A proline, the second of two in a row on a short loop, was the landmark of this site on an HU family DNA-binding protein from Bacteroidales. Around it lay strands bearing leucines and a lysine, and further along, a helix ended in a lysine and an aspartate. The binder was a nanobody (VHH).

Target sequence: MDNRTFIDKIAEKTGRSREEISDLTESLGVIVAEAIKDGDIVAIPSVGTFEPKLRAERITIHPSSGKKMLIPPKLTINFKPSSLLKQKIR

Starting nanobody: QVQLQESGGGLVQAGGSLRLSCAVSGISSYIRLMYWYRQAPGKQRELVAIILGRRYIRYADSAKGRFTISRDNTKNTVYLQMDNLKPEDTAVYYCNADYDGTHYWGQGTQVTVSS

Predicted structure:
Amino acid sequence: MDNRTFIDKIAEKTGRSREEISDLTESLGVIVAEAIKDGDIVAIPSVGTFEPKLRAERITIHPSSGKKMLIPPKLTINFKPSSLLKQKIR
Amino acid sequence: QVQLQESGGGLVQAGGSLRLSCAVSGISSYIRLMYWYRQAPGKQRELVAIILGRRYIRYADSAKGRFTISRDNTKNTVYLQMDNLKPEDTAVYYCNADYDGTHYWGQGTQVTVSS
């Protein structure tokens, strides 16, 4: 299912325009990203939970200098499907 | 230019407390992802605590239950409250800011814990 078909299905189910649904889904992405950057969790009961995850720092050897380098933690997004969603696909 | 300045280090007896501060300047917005590191003589620099935003906080095992990271967004400052200090906590403590994928380091503040 491509994004166009996804937007069309929501528009049909809600009685809203494609443009309204497209704007709402784009806003969802912005809100999730800002929440993750602020260390928050976004829970959507019928879908799942988005949460921040920091990859561990590492020490490596710089290939050109041979000196130890600290690779700092990197912020990533983790997604956990909800139990409601898992039940719906049984 | 983003600059970090640590303060609050010093000499303290074992069992004592210190509060470190990391003031951020050169930017008008607060930096969401901040770290405390420490480096003891002859050892590698190690992570002590992480704060992301207001509520995402993690500690190294050596700091859990004794150290508390916090922030004051109105002052663009991050703190490390260190309680029940031990001689093995003796190190130079550094703050680090991750701003848009670039890491900035402070100059460090010395913490010395006497037995």

Every structure and binding effect described here was computed, and none was measured. Each round made substitutions in the incumbent, the best nanobody so far, and was judged against it. Residues were numbered sequentially along each chain, without an antibody numbering scheme.

Round 1 made R54K in CDR2 and was predicted to be neutral. Lysine kept the positive charge of arginine, and with neither residue could the nanobody be placed reliably on the target. The starting design remained the incumbent.

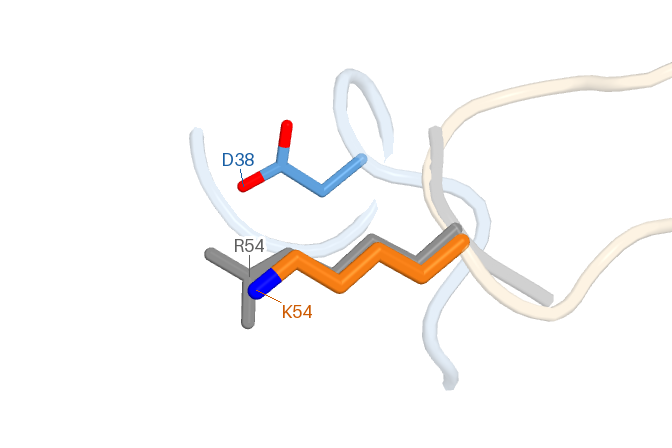
R54K with target Asp38, showing the old side chain in gray, the new one in orange and target residues in blue. These views use one predicted model apiece and draw its polar contacts as dashes; a bond that most other predictions lack is treated as absent in the text.

With L52N+Y56M in round 2, the modelled interaction got weaker. These CDR2 substitutions made one hydrophobic side chain polar and removed an aromatic ring, but there was no dependable pose to explain the loss.

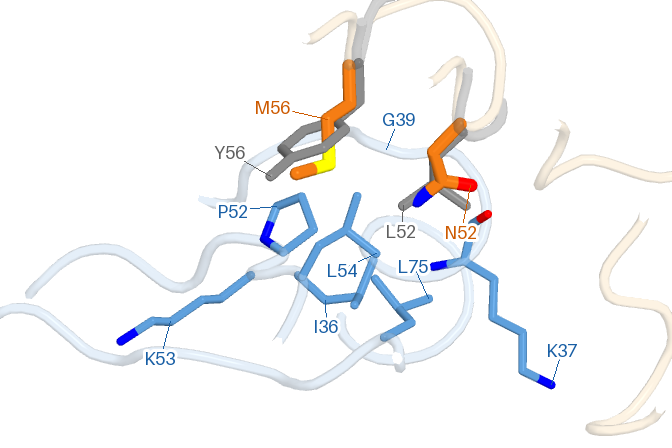
L52N+Y56M among target residues including Lys37, Gly39, Pro52 and Leu75.

Round 3, R54K+R55K, was computed to make little difference. Two neighboring CDR2 arginines became lysines, leaving the loop's charge intact and the binding mode unresolved.

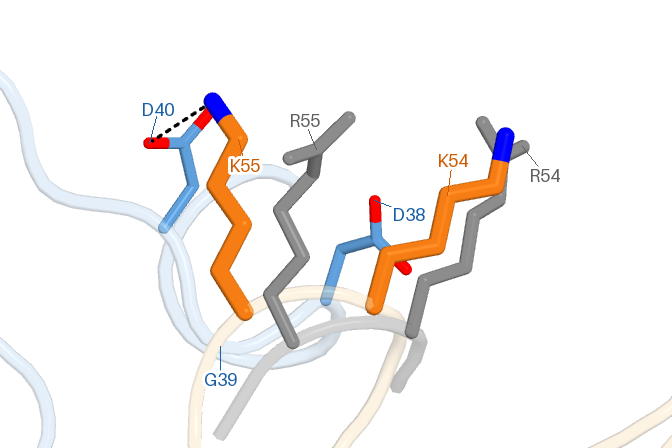
R54K+R55K with target Asp38, Gly39 and Asp40.

R54K+R58K, in round 4, was predicted to be neutral. This pair also conserved the charge of CDR2, and no trustworthy complex emerged.

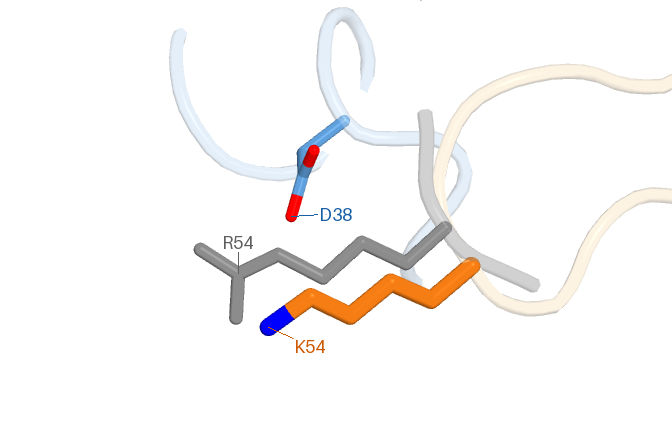
The R54K substitution of round 4 with target Asp38.

Round 5 tried L33R+L52Y, which left predicted binding about the same. Replacing a CDR1 leucine with a charged residue and a CDR2 leucine with an aromatic one did not settle where the nanobody sat.

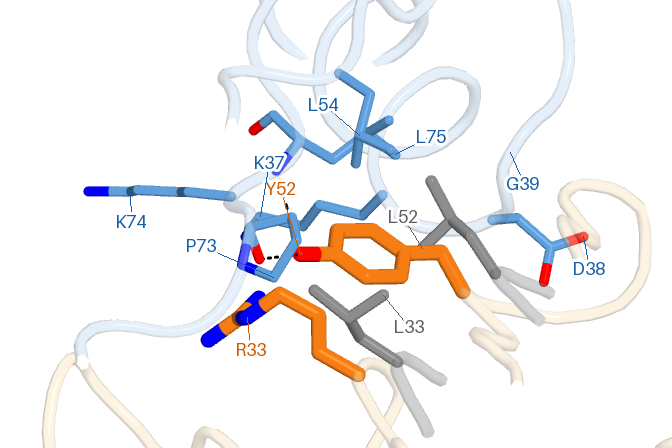
L33R+L52Y with target residues including Lys37, Leu54, Pro73 and Leu75.

In round 6, R32S+Y56L was predicted to boost binding greatly. A well-defined complex appeared, with Ser32 of CDR1 against target Lys37 and Leu56 of CDR2 on target Gly39 and Pro52. Removing an arginine near a lysine may have relieved repulsion, while leucine plausibly suited the surface offered by glycine and proline. Neither substitution was tested alone, and both passed into the new incumbent.

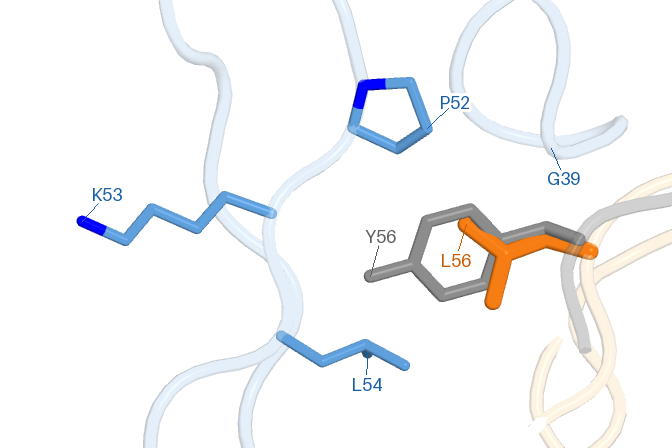
Y56L with target Gly39, Pro52, Lys53 and Leu54.

L56Y+R58K, in round 7, was computed to be unfavorable. The restored Tyr56 touched target Gly39 and Leu54 but left Pro52, and Lys58 lost the arginine's faint contact with target Leu54. Binder Ile50 also left target Pro73, while binder Trp105 gained target Pro72. The larger ring may have shifted the fit. A defined pose nevertheless survived with tyrosine, suggesting that Ser32 had contributed to the previous gain.

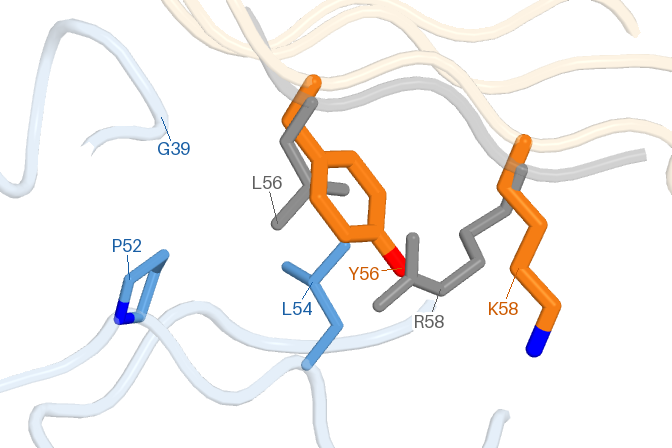
L56Y+R58K with target Gly39, Pro52 and Leu54.

Round 8 introduced L56T+N96W, predicted to be strongly deleterious. Thr56 hydrogen-bonded to the backbone of target Gly39 but gave up Pro52. In CDR3, where Asn96 had only grazed target Pro72, tryptophan lay against both Pro72 and Leu70, and the framework's Arg45 and Trp105 lost their hold on that leucine. The bulky ring may have displaced useful packing, though either substitution could have been responsible.

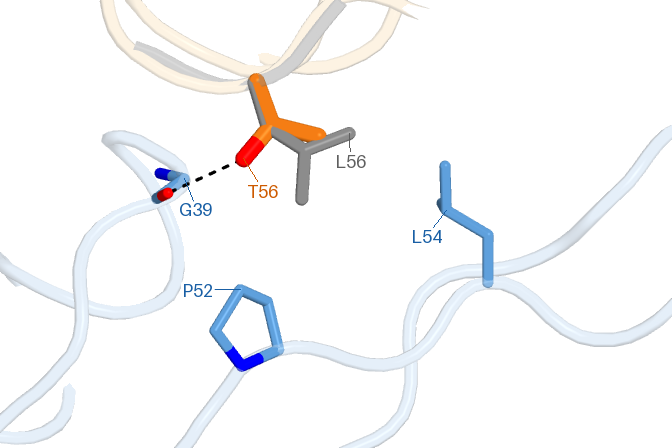
L56T with target Gly39, Pro52 and Leu54.

The modelled interaction got much weaker with L33W+R54S in round 9. Binder Leu33 had rested on target Leu54, and binder Arg54 had bonded through its backbone to target Asp38. Afterwards no reliable pose remained. Since serine can make the same backbone bonds, crowding by tryptophan was a plausible but unproven cause.

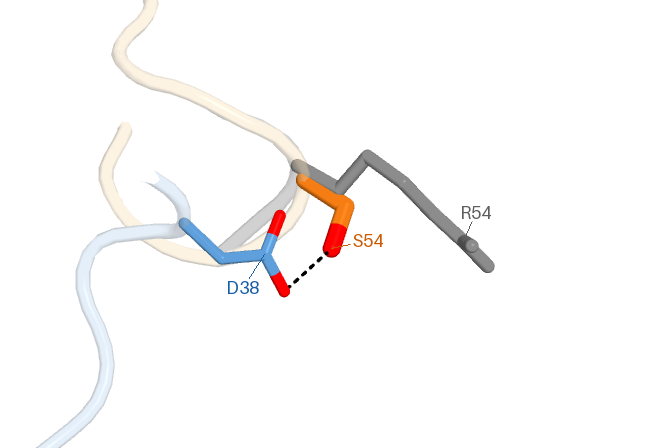
R54S with target Asp38.

Round 10, R54N+R55H, was predicted to be tolerated, without real gain. Both CDR2 positions kept their backbone bonds to target Asp38 and added side-chain hydrogen bonds to it, but the salt bridge from Arg55 to target Asp40 disappeared. Binder Ser32 and Leu52 also stopped packing against target Lys37, the serine bonding to its backbone instead. Gains and losses may have cancelled, and the incumbent stayed.

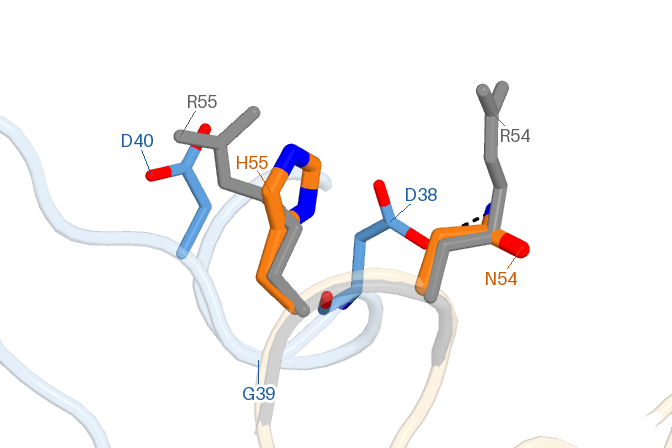
R54N+R55H with target Asp38, Gly39 and Asp40.

R54N alone, in round 11, was predicted to be beneficial and was carried forward. Asn54 preserved the backbone bonds to target Asp38 and replaced arginine's packing there with a hydrogen bond, as a short amide readily can beside a carboxylate. The comparison with round 10 implied that histidine at binder position 55 had offset this advantage, perhaps through the lost charge.

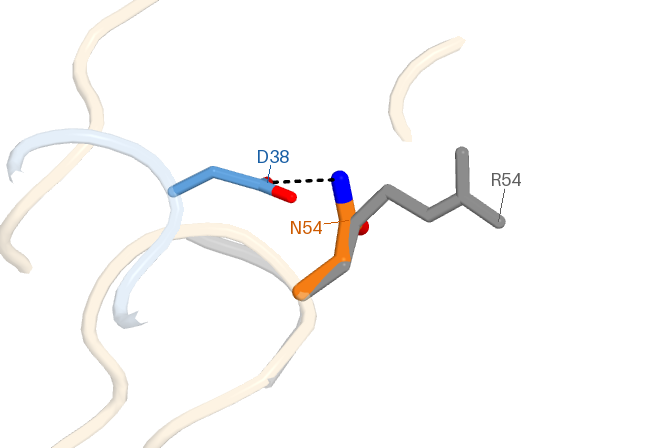
R54N with target Asp38.

Round 12 brought R55K+H103N, which was computed to be favorable. Lys55 kept the backbone bond to target Asp38 and the salt bridge to Asp40, though not the incumbent's salt bridge to Asp38. In CDR3, Asn103 lay against target Pro72 as histidine had, and added a hydrogen bond to target Lys74. That lysine also gained a salt bridge with binder Asp98 and a bond to the backbone of binder Gly101. This polar network offered a likely explanation, although the substitutions were not separated. Both joined the incumbent.

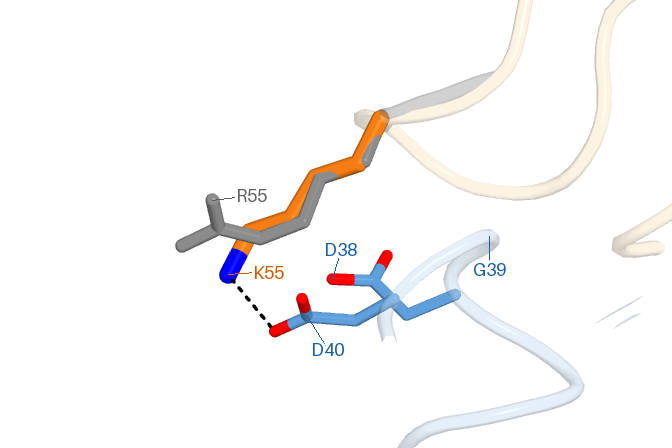
R55K with target Asp38, Gly39 and Asp40.

In round 13, L56E+N96L was predicted to be highly damaging. Glu56 found no lasting partner where leucine had covered target Gly39 and Pro52, perhaps because a carboxylate suited neither that surface nor the nearby aspartates. Leu96 met target Pro72 more fully than asparagine had, and binder Leu33 reached target Lys74, but binder Gly101 lost its bond to that lysine.

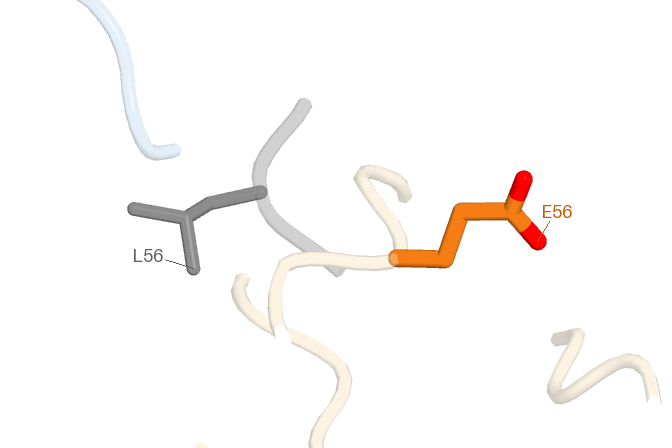
L56E, with the old binder laid onto the new pose and no target residue close enough to be drawn.

I50N+G53R, in round 14, was predicted to diminish binding sharply. Within CDR2, Asn50 only brushed target Leu54 and Pro73, against which isoleucine had nestled. Arg53 formed a salt bridge with target Asp38, which glycine had hardly reached, but binder Leu52 came away from target Gly39 and Pro52 amid other rearrangements. The new charge pair apparently could not repay the lost nonpolar packing or the loss of glycine's flexibility.

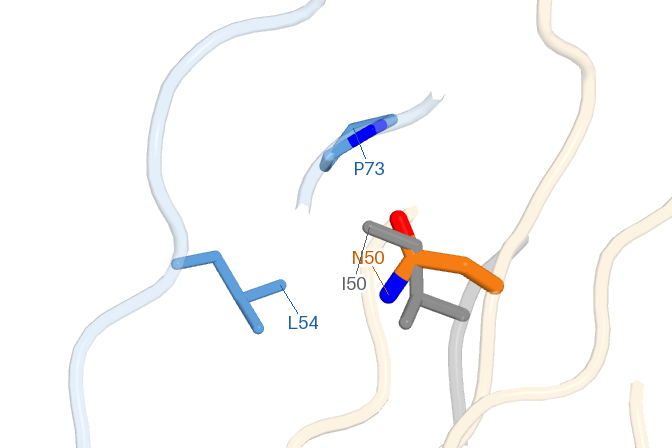
I50N with target Leu54 and Pro73.

Round 15 made a single CDR1 substitution, Y35R, and the modelled interaction got far weaker. Arginine reproduced tyrosine's contacts with target Pro72 and Pro73, including the hydrogen bond to the Pro73 backbone, so local contacts did not explain the drop. Further off, binder Gly101 and Asn103 lost their bonds to target Lys74. The added positive charge may have disturbed that lysine, and an aromatic ring probably fitted the prolines better.

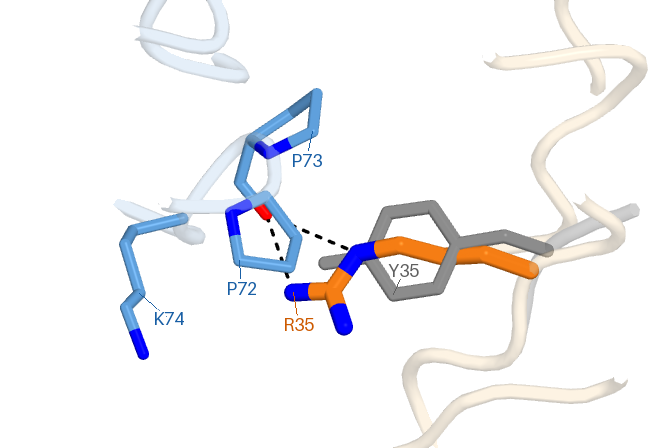
Y35R with target Pro72, Pro73 and Lys74.

The CDR2 pair L52M+R58I, in round 16, was predicted to be deleterious. Met52 retained target Pro52 and Leu75 but lost leucine's contacts with target Lys37 and Gly39. Binder position 58 only skimmed target Leu54 before and after, so suspicion fell mainly on the methionine.

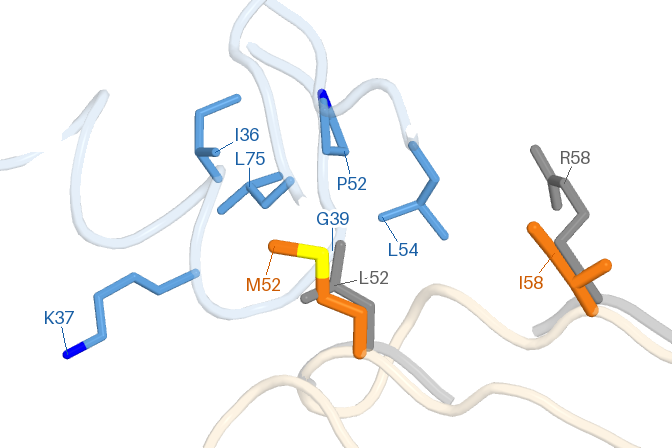
L52M+R58I with target residues including Lys37, Gly39, Pro52, Leu54 and Leu75.

Round 17, L52M+T102R, was computed to be unfavorable. Met52 shed the same contacts, while position 102 in CDR3 stayed at the fringe of target Lys74. A repeated loss with a different companion strengthened the inference that branched leucine filled this spot better than linear methionine.

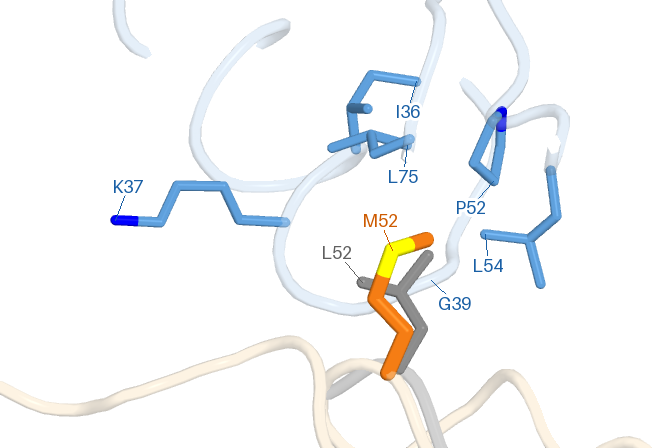
L52M with target residues including Lys37, Gly39, Pro52 and Leu75.

In round 18, Y35W+L52Y was predicted to be severely damaging. Binder Tyr35 had covered the target's proline pair, and binder Leu52 had spanned target Lys37, Gly39, Pro52 and Leu75. With both enlarged, the complex could no longer be modelled reliably, suggesting that at least one position lacked room.

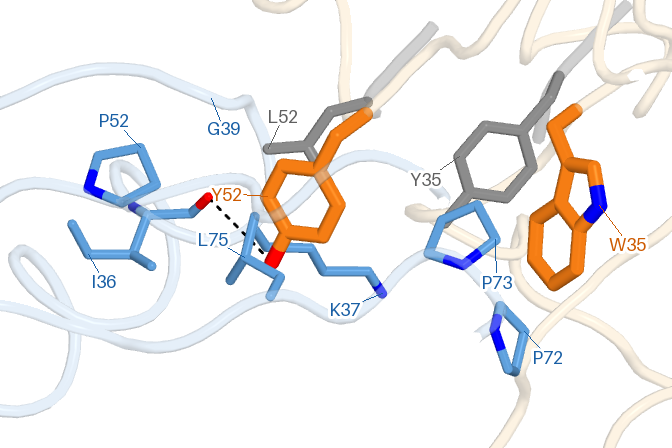
Y35W+L52Y with target residues including Lys37, Pro52, Pro72, Pro73 and Leu75.

The best design overall was therefore the incumbent from round 12, carrying R32S+R54N+R55K+Y56L+H103N. It had a confidently modelled interface and was predicted to bind far better than the starting nanobody.

Its sequence: QVQLQESGGGLVQAGGSLRLSCAVSGISSYISLMYWYRQAPGKQRELVAIILGNKLIRYADSAKGRFTISRDNTKNTVYLQMDNLKPEDTAVYYCNADYDGTNYWGQGTQVTVSS

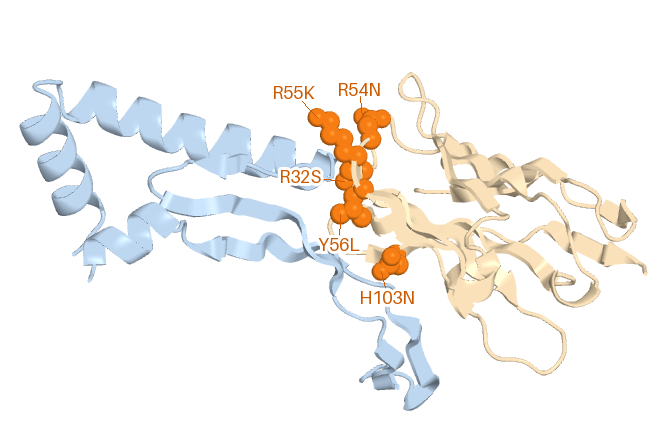
The whole final complex, with the target pale blue, the binder pale orange and side chains that differ from the start as orange spheres.

Taken together, the predictions favored closely fitted nonpolar side chains over the target's prolines and leucines. Binder Tyr35 supplied a ring for target Pro72 and Pro73 and a hydrogen bond to the backbone there. Binder Leu33 and Ile50 covered target Leu54, while binder Leu52 and Leu56 covered target Gly39 and Pro52. Framework residues, never varied, extended this surface: Tyr37 bonded to target Glu57, Leu47 met target Pro73, and Arg45 and Trp105 met target Leu70.

At the charged edges, the predictions favored a small serine at binder position 32 beside target Lys37, asparagine at 54 for target Asp38, and a positive side chain at 55 for target Asp40, with binder Asp98, Gly101 and Asn103 gathered around target Lys74. They disfavored arginine at binder position 35 and, on the evidence of paired substitutions, polar residues at 50 or 56, methionine at 52, and extra bulk at 33, 35, 52, 53 or 96. Above all, they favored adding polar contacts only where the existing hydrophobic fit was preserved.